Interviewer: The target is a bacterial glutamine amidotransferase domain-containing protein.

Target sequence: MRKSLRVGVIGDYNPASRFHAATNTALGHAADALALAVDVEWLPTPALAEDGYEAVLIPFDALWCAPGSPYQSMAGALQAIQFARERGRPFFGT

Starting minibinder: VDDEDVRELLRLARELAREGDPERQGDLAARLAELEPRAGLFEPTPRELREFARDALEYIALRRSGSPAAERIRRRLARRYAEVAERRARR

This is the structural model for those sequences.
């Protein structure tokens, strides 16, 4: 049985970005403060524009929009937002 | 930044904070998420981001367990979002 919350970050992770690092830090800090097991995975937007993107998104409990537009694929990001709306996944933006 | 997008984003954020129907809440949230990249108003400070993330994760956990307390957290999240966006819009 899976006990952790899976959070998918819609974004093209850049390890040099202070905004992306701040997002990871904030989620990690919040998970620790709440004593929750949280798995954070960044989801590259070009992959979300491809057929089969739904299978990528289904396993996540919630989706989170990364800061720092523009995305590599706006179409991919928008498909993920539509997925969250249609499937009732909690969705957060930054 | 398009002034129409800014006005619409703020309207949606305020509406979301007071909306009680879960289905309408979802619709409003999706509309916000689609609009925010164009408006660029949600630029929280490090402290605001930490507070938002804490409420977001708590909401996810409570919602997954079916707790009625999740709605209280959702309203607080919507208010936090609107406050950050309003502060940025005044700049």
């Amino acid at each position: 049985m899976r006990k952790s919350l899976r959070v998918g970050v819609i974004g093209d992770y850049n390890p040099a970005s202070r905004f992306h690092a701040a997002t990871n830090t904030a989620l990690g800090h919040a998970a620790d403060a709440l004593a929750l097991a949280v798995d954070v995975e960044w989801l590259p937007t070009p992959a979300l524009a491809e057929d089969g993107y739904e299978a990528v998104l289904i396993p996540f409990d919630a989706l989170w929009c990364a800061p720092g537009s523009p995305y590599q694929s706006m179409a991919g990001a928008l498909q993920a937002i539509q997925f969250a709306r249609e499937r009732g996944r909690p969705f957060f933006g930054t | 930044v398009d002034d129409e997008d800014v006005r619409e984003l703020l309207r949606l954020a305020r509406e979301l904070a007071r909306e009680g129907d879960p289905e309408r809440q979802g619709d409003l949230a999706a509309r916000l998420a689609e609009l925010e990249p164009r408006a660029g108003l949600f630029e929280p400070t490090p402290r605001e981001l930490r507070e938002f993330a804490r409420d977001a994760l708590e909401y996810i956990a409570l919602r997954r367990s079916g707790s009625p307390a999740a709605e209280r957290i959702r309203r607080r999240l919507a208010r936090r979002y609107a406050e950050v966006a309003e502060r940025r819009a005044r700049r």

Designer: All structures and binding changes here are computed predictions, not measurements.

Interviewer: Is the binder variant with A to E at position 61 an improvement over the start?

Designer: No, it's a predicted step backward. A61, in the binder's third helix, rests against the target's L36. With glutamate, the model finds no reliable placement for the binder. A charge beside leucine may be unwelcome in this setting, but there are no new contacts to confirm that.

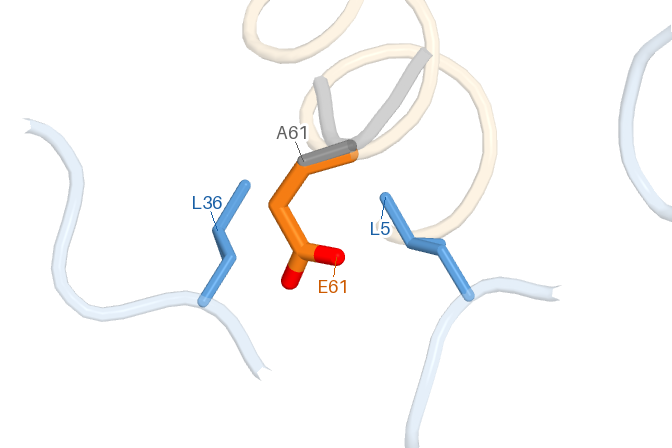
A to E at position 61, with the old side chain gray, the new one orange, and target residues L5 and L36 blue. Throughout, dashed lines are the polar contacts of just the one model drawn; the text follows the consensus of the predictions, so the two can differ.

Interviewer: Does R to F at position 64 strengthen the binder's hold?

Designer: No, predicted binding gets weaker. From the third helix, R64 hydrogen-bonds to the target's S4 backbone, lies against its L5 and forms a salt bridge with its D61. Phenylalanine can make neither polar interaction, which may be why its complex is uncertain.

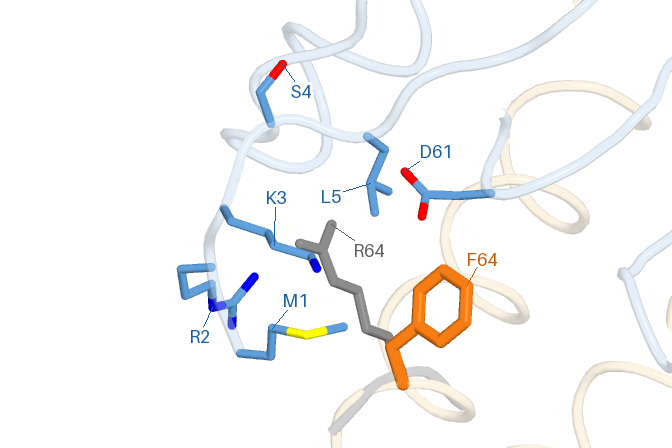
R to F at position 64, with target residues including S4, L5 and D61.

Interviewer: Do D to Y at position 27, A to M at 29 and I to V at 60 cost us anything?

Designer: No, together they gain predicted binding, and this becomes the current lead. In the second helix, Y27 gives up aspartate's salt bridge and only grazes the target's R85, while position 29 still has no steady partner. In the third, the smaller V60 keeps the target's L5, A62 and F92 and adds its D61 and P90. Binder R64 also gains a hydrogen bond to the target's R2 backbone. No single replacement can take the credit.

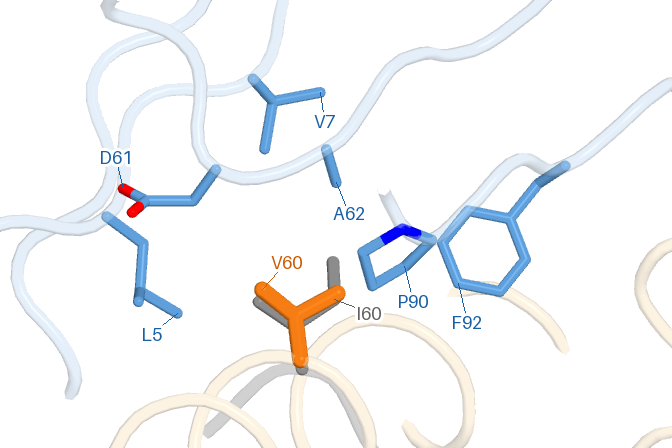
I to V at position 60, with target residues including L5, D61, A62, P90 and F92.

Interviewer: Could Y to L at position 27, M to Y at 29 and A to L at 53 weaken the interaction?

Designer: Yes, the predicted loss is large, and no dependable pose emerges. Binder positions 27 and 29 have little contact to lose, whereas A53, in the third helix, sits against the target's A26 and L27. Leucine may overcrowd that spot, though its effect isn't isolated.

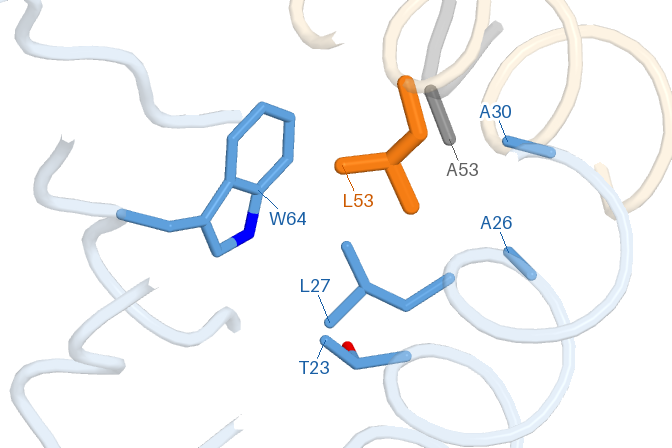
A to L at position 53, with target residues including A26, L27 and W64.

Interviewer: Is R to W at position 24 an improvement over the current lead?

Designer: No, it's predicted to be on par, so R24 stays. That second-helix arginine has no steady contact, while tryptophan reaches the target's R85. Meanwhile binder Y59 leaves the target's F92, perhaps offsetting the gain.

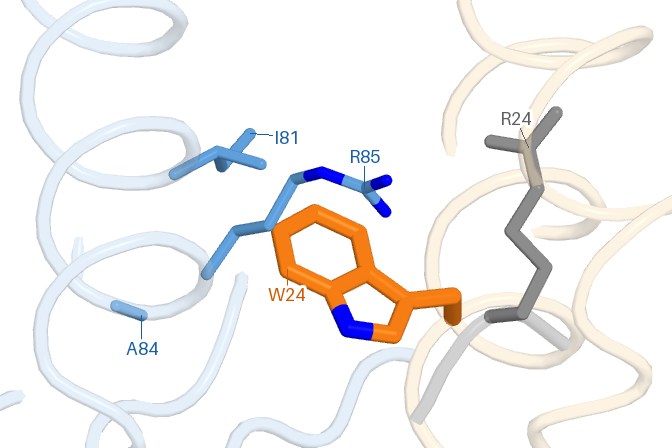
R to W at position 24, with target residues I81, A84 and R85.

Interviewer: Does A to E at position 56 strengthen the hold?

Designer: No, modelled binding weakens. Either side chain reaches from the third helix to the target's W64 and F92, and burying a charge against those rings is probably costly. Binder A53 gains the target's W64, but binder F52 loses the target's W64 and T94, and binder V60 loses its contact with target F92.

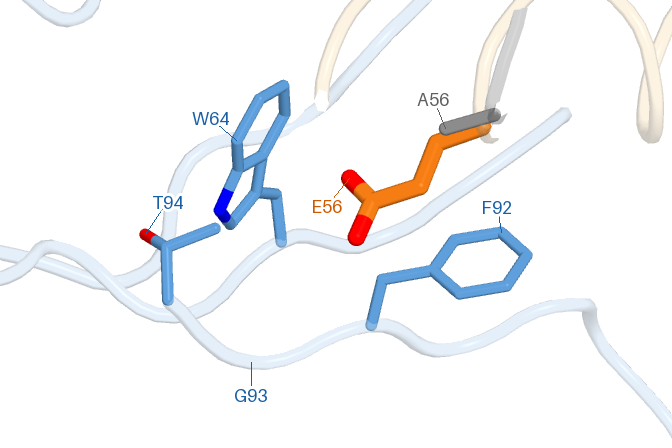
A to E at position 56, with target residues W64, F92, G93 and T94.

Interviewer: Does E to Q at position 36 cost us any binding?

Designer: No, it brings a predicted gain and joins the current lead. E36, in the second helix, has no steady partner, but glutamine hydrogen-bonds to the target's G93 backbone, displacing binder Y81 from that role. An amide can donate a hydrogen bond where a carboxylate cannot, which plausibly helps. The binder's M29, A30 and R31 also settle onto the target's F92, A84 and R85, respectively.

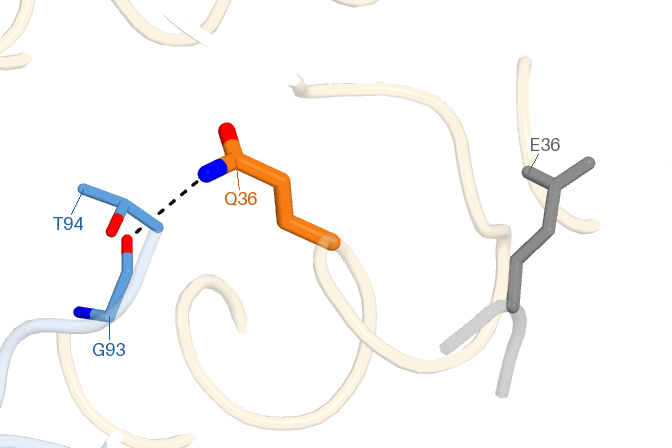
E to Q at position 36, with target residues G93 and T94 and the old binder overlaid on the new pose.

Interviewer: Could E to R at position 34 weaken the interaction?

Designer: Yes, it's expected to. E34, in the second helix, lies against the target's I81 and pairs with its positively charged R85. Arginine touches the target's L78 instead, and the binder's M29, A30 and R31 lose their recent gains. Giving up the charge pair seems to outweigh new contacts made by binder Q36 and P37.

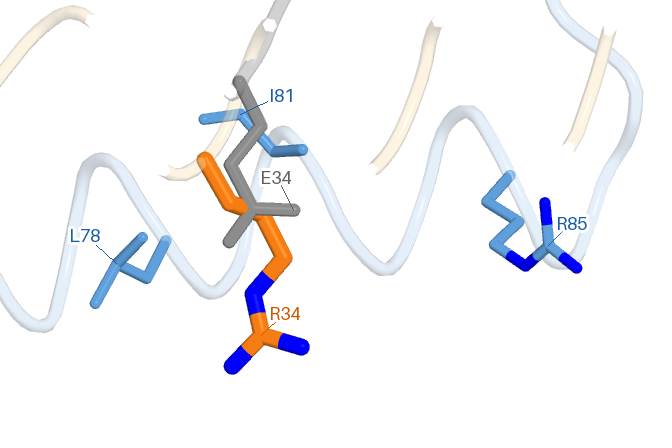
E to R at position 34, with target residues L78, I81 and R85.

Interviewer: Is the variant with Y to I at position 27 and Y to A at 81 an improvement?

Designer: No, the model makes it a step backward. In the current lead, Y27 rests on the target's R85, and Y81, in the fourth helix, brushes the target's F91, F92 and G93. Neither replacement keeps a steady contact, and binder positions 29 to 31 lose packing too. Either ring could be helping to seat the second helix.

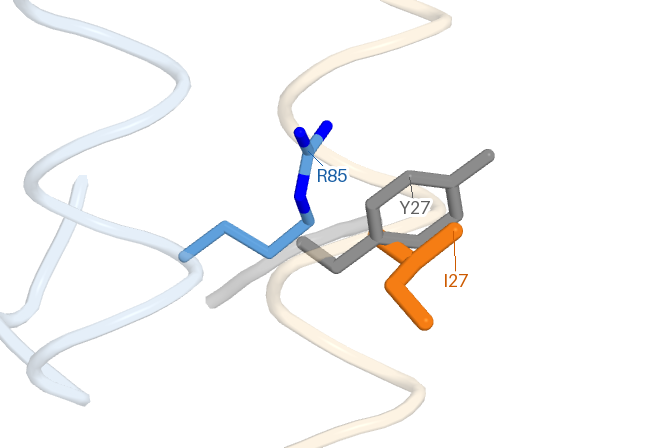
Y to I at position 27, with target residue R85 and the old binder overlaid on the new pose.

Interviewer: Do A to I at position 33, E to R at 34 and A to E at 61 strengthen the hold?

Designer: No, computed binding gets weaker. In the second helix, I33 keeps the target's F91 and trades its F92 for C65 and I81. Binder E61 still meets the target's L36, but binder R34 has no steady partner, so the salt bridge is gone. The replacements at 34 and 61 each hurt alone, leaving isoleucine's effect unclear.

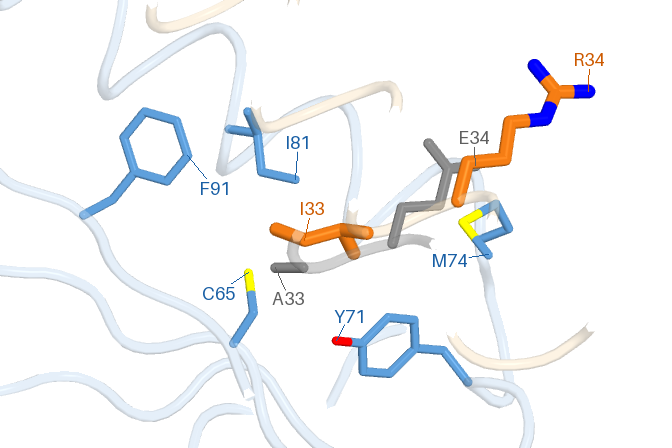
A to I at position 33 and E to R at 34, with target residues including C65, I81 and F91.

Interviewer: Does A to E at position 30 cost us anything?

Designer: Yes, predicted binding is lost. A30, in the second helix, nestles against the target's A84, R85 and F91. Glutamate instead touches the target's I81 and forms a salt bridge with R85, while binder R31 loses its packing and binder Q36 its hydrogen bond. A close fit apparently matters more here than another charge pair.

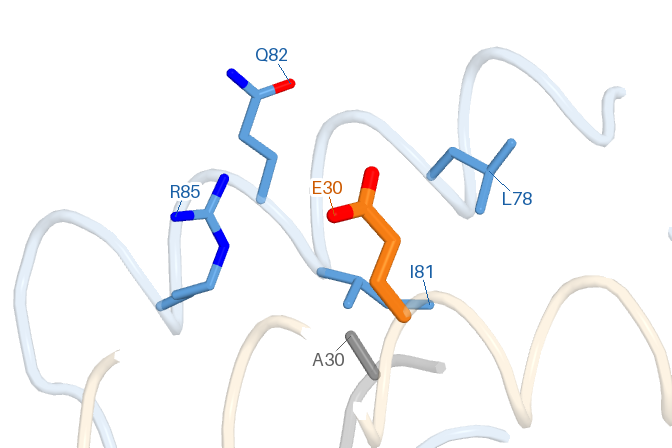
A to E at position 30, with target residues L78, I81, Q82 and R85.

Interviewer: Could E to L at position 23, M to I at 29 and A to F at 33 weaken the interaction?

Designer: Yes, severely, according to the model. Beforehand, binder E23 skims the target's E86 to G88, binder M29 meets target F92, and binder A33 meets target F91 and F92. Afterward the binder shifts, and none of these second-helix positions holds a steady contact. Bulk at 33 might contribute, but it can't be separated from the other changes.

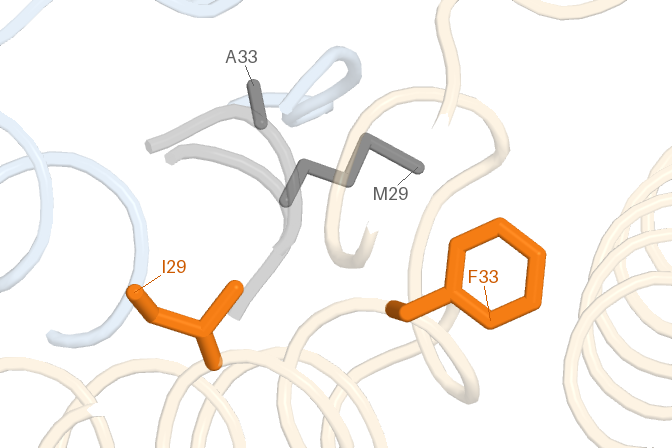
A to F at position 33 and M to I at 29, with the old binder overlaid on the new pose.

Interviewer: Is P to L at position 37 with A to E at 61 an improvement?

Designer: Yes, a predicted improvement, and both enter the current lead. P37, in the second helix, hardly reaches the target's T94, whereas leucine finds hydrophobic partners in its Y71 and M74. Binder Q36 moves its hydrogen bond from the target's G93 backbone to that of T94, and binder E61 keeps alanine's contact with target L36. Since E61 alone hurts the starting design, leucine is the likelier contributor, although it is never tried alone.

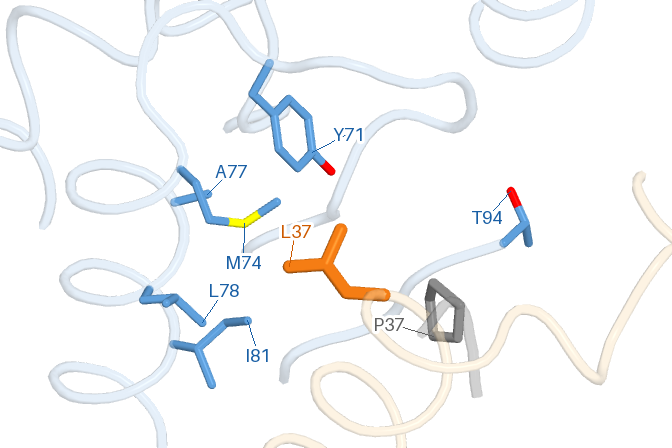
P to L at position 37, with target residues including Y71, M74 and T94.

Interviewer: Do A to L at position 53, R to F at 64 and L to H at 77 strengthen the hold?

Designer: No, predicted binding is far weaker, with no trustworthy pose. In the current lead, A53 sits on the target's A26, R64 bonds to the target's K3, S4 and D61, and fourth-helix L77 just grazes the target's F92. Crowding at 53 and lost polar bonds at 64 would fit earlier variants, but each replacement's share is unknown.

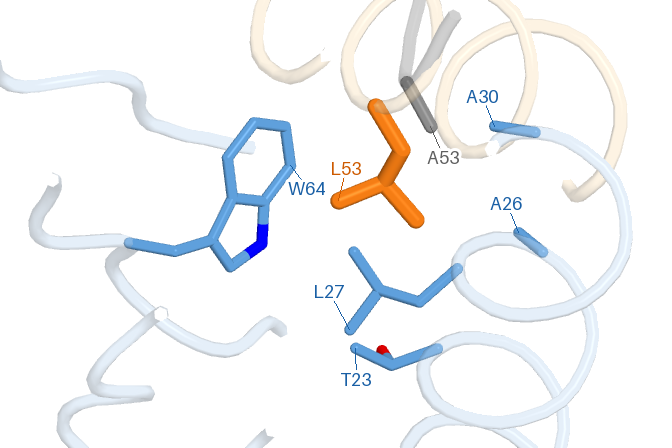
A to L at position 53, with target residues including T23, A26 and L27.

Interviewer: Does R to E at position 64 cost us anything?

Designer: Yes, a great deal of predicted binding. Arginine hydrogen-bonds to the target's K3 and S4 backbone, leans on its L5 and pairs with its D61. Glutamate keeps none of this, and that aspartate probably repels it. Farther off, binder Q36 and P44 lose the target's T94.

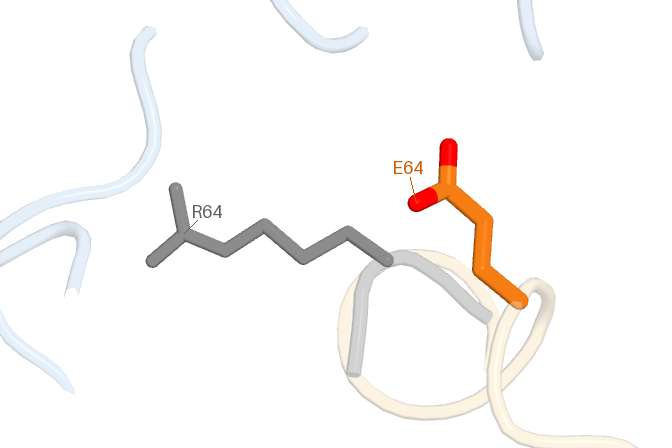
R to E at position 64, with the old binder overlaid on the new pose.

Interviewer: Could L to F at position 49 and E to F at 58 weaken the interaction?

Designer: Yes, the prediction is weaker. Both lie in the third helix. F49 keeps the target's A26 and T94 and exchanges its A22 for T23 and W64, while position 58 stays on the target's L34. The binder's A30, R31 and E34 lose packing, so added bulk on one helix may unsettle the other.

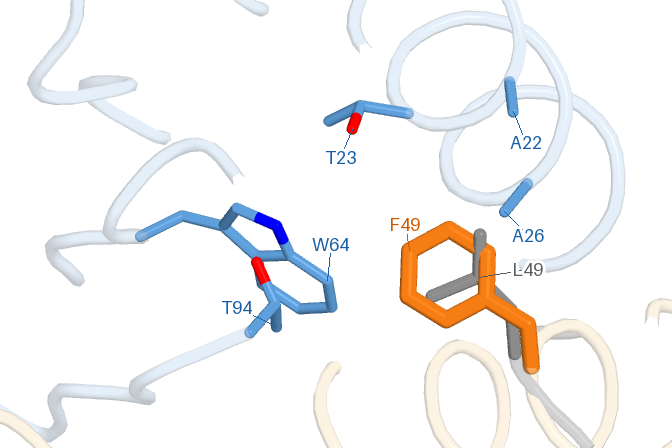
L to F at position 49, with target residues A22, T23, A26, W64 and T94.

Interviewer: Is M to A at position 29 an improvement?

Designer: No, it's a computed step backward. Methionine reaches the target's F92, and alanine doesn't. Although binder A33, Y59 and Y81 gain contacts, binder A30 and R31 come away from the target's helix around R85. The long, flexible side chain seems to help position the second helix.

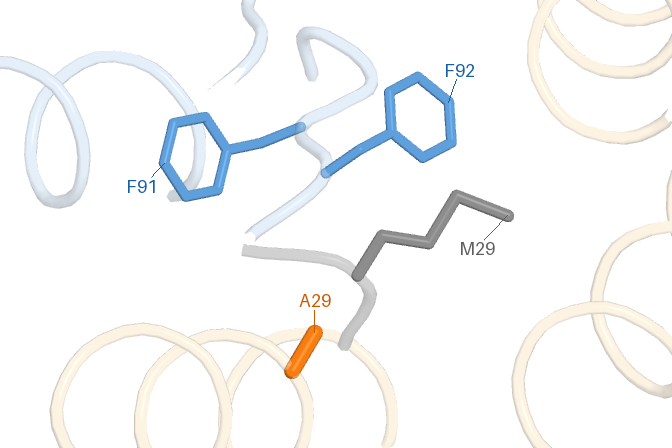
M to A at position 29, with target residues F91 and F92.

Interviewer: Do A to F at position 33, Q to N at 36 and R to M at 64 strengthen the hold?

Designer: No, binding is predicted to weaken. This time F33 keeps the target's F91 and F92 and adds G93, so a ring can fit. Binder N36 retains the hydrogen bond to target T94 but loses the packing. Binder M64 touches the target's L5 and D61 without arginine's salt bridge or hydrogen bonds, a plausible but unisolated cause.

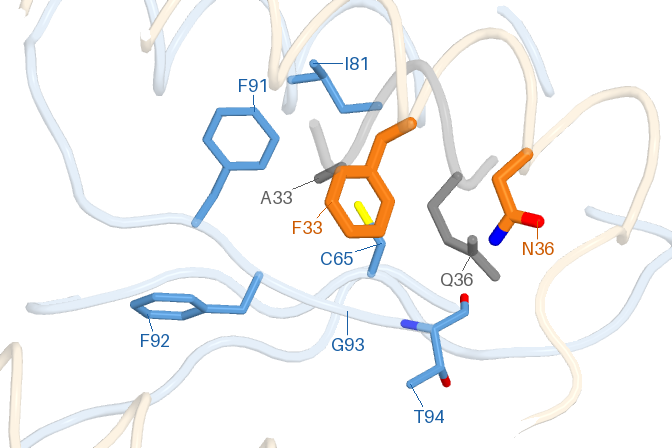
A to F at position 33 and Q to N at 36, with target residues including F91, F92, G93 and T94.

Interviewer: Do L to K at position 49 and L to V at 57 cost us anything?

Designer: Yes, predicted binding falls sharply. Binder K49 stays on the target's A22 and A26 and hydrogen-bonds to its T94, but brings charge to a largely nonpolar patch. Also in the third helix, L57 reaches the target's L5, L27, A30 and V38, whereas the shorter valine meets only its A30 and L34. Either change could erode the hydrophobic fit.

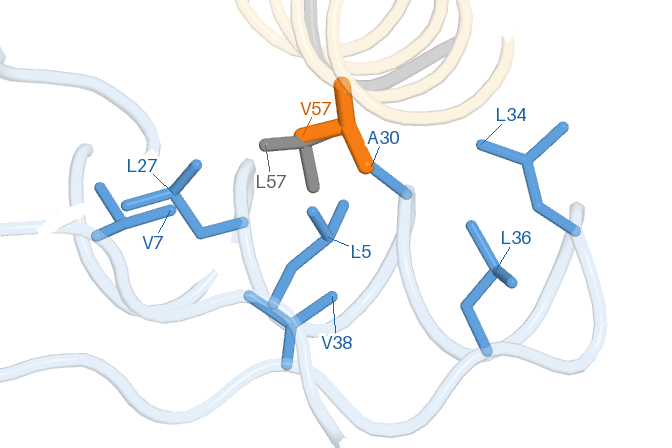
L to V at position 57, with target residues including L5, L27, A30, L34 and V38.

Interviewer: Which design comes out best overall?

Designer: The one carrying D to Y at position 27, A to M at 29, E to Q at 36, P to L at 37, I to V at 60 and A to E at 61. It is predicted to bind far better than the start, with a confidently modelled interface.

Final sequence: VDDEDVRELLRLARELAREGDPERQGYLMARLAELQLRAGLFEPTPRELREFARDALEYVELRRSGSPAAERIRRRLARRYAEVAERRARR

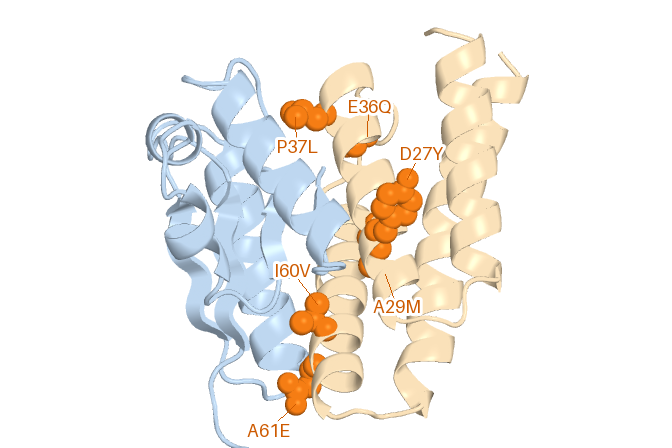
The whole final complex, with the target pale blue, the binder pale orange and side chains that differ from the start as orange spheres.

Interviewer: What does this target want from a binder?

Designer: The predictions favor a snug, mostly hydrophobic pair of helices with well-placed polar anchors. On the binder's second helix, that means methionine at 29 reaching the target's F92, a small residue at 30, and glutamate at 34 pairing with the target's R85. Glutamine at 36 offers a hydrogen bond to the target's backbone, and leucine at 37 probably helps by covering its Y71 and M74.

On the third helix, the clearest preference is arginine at 64, which engages the target's D61 and its backbone at K3 and S4. Alanine suits position 56, against the target's F92. Leucines at 49 and 57, alanine at 53 and valine at 60 also look favorable, though that evidence comes from combined replacements.

The predictions argue against reversing the charge at binder positions 34 or 64, putting glutamate at 30 or 56, or trimming 29 to alanine. They also suggest judging each new contact by what it displaces elsewhere in the interface.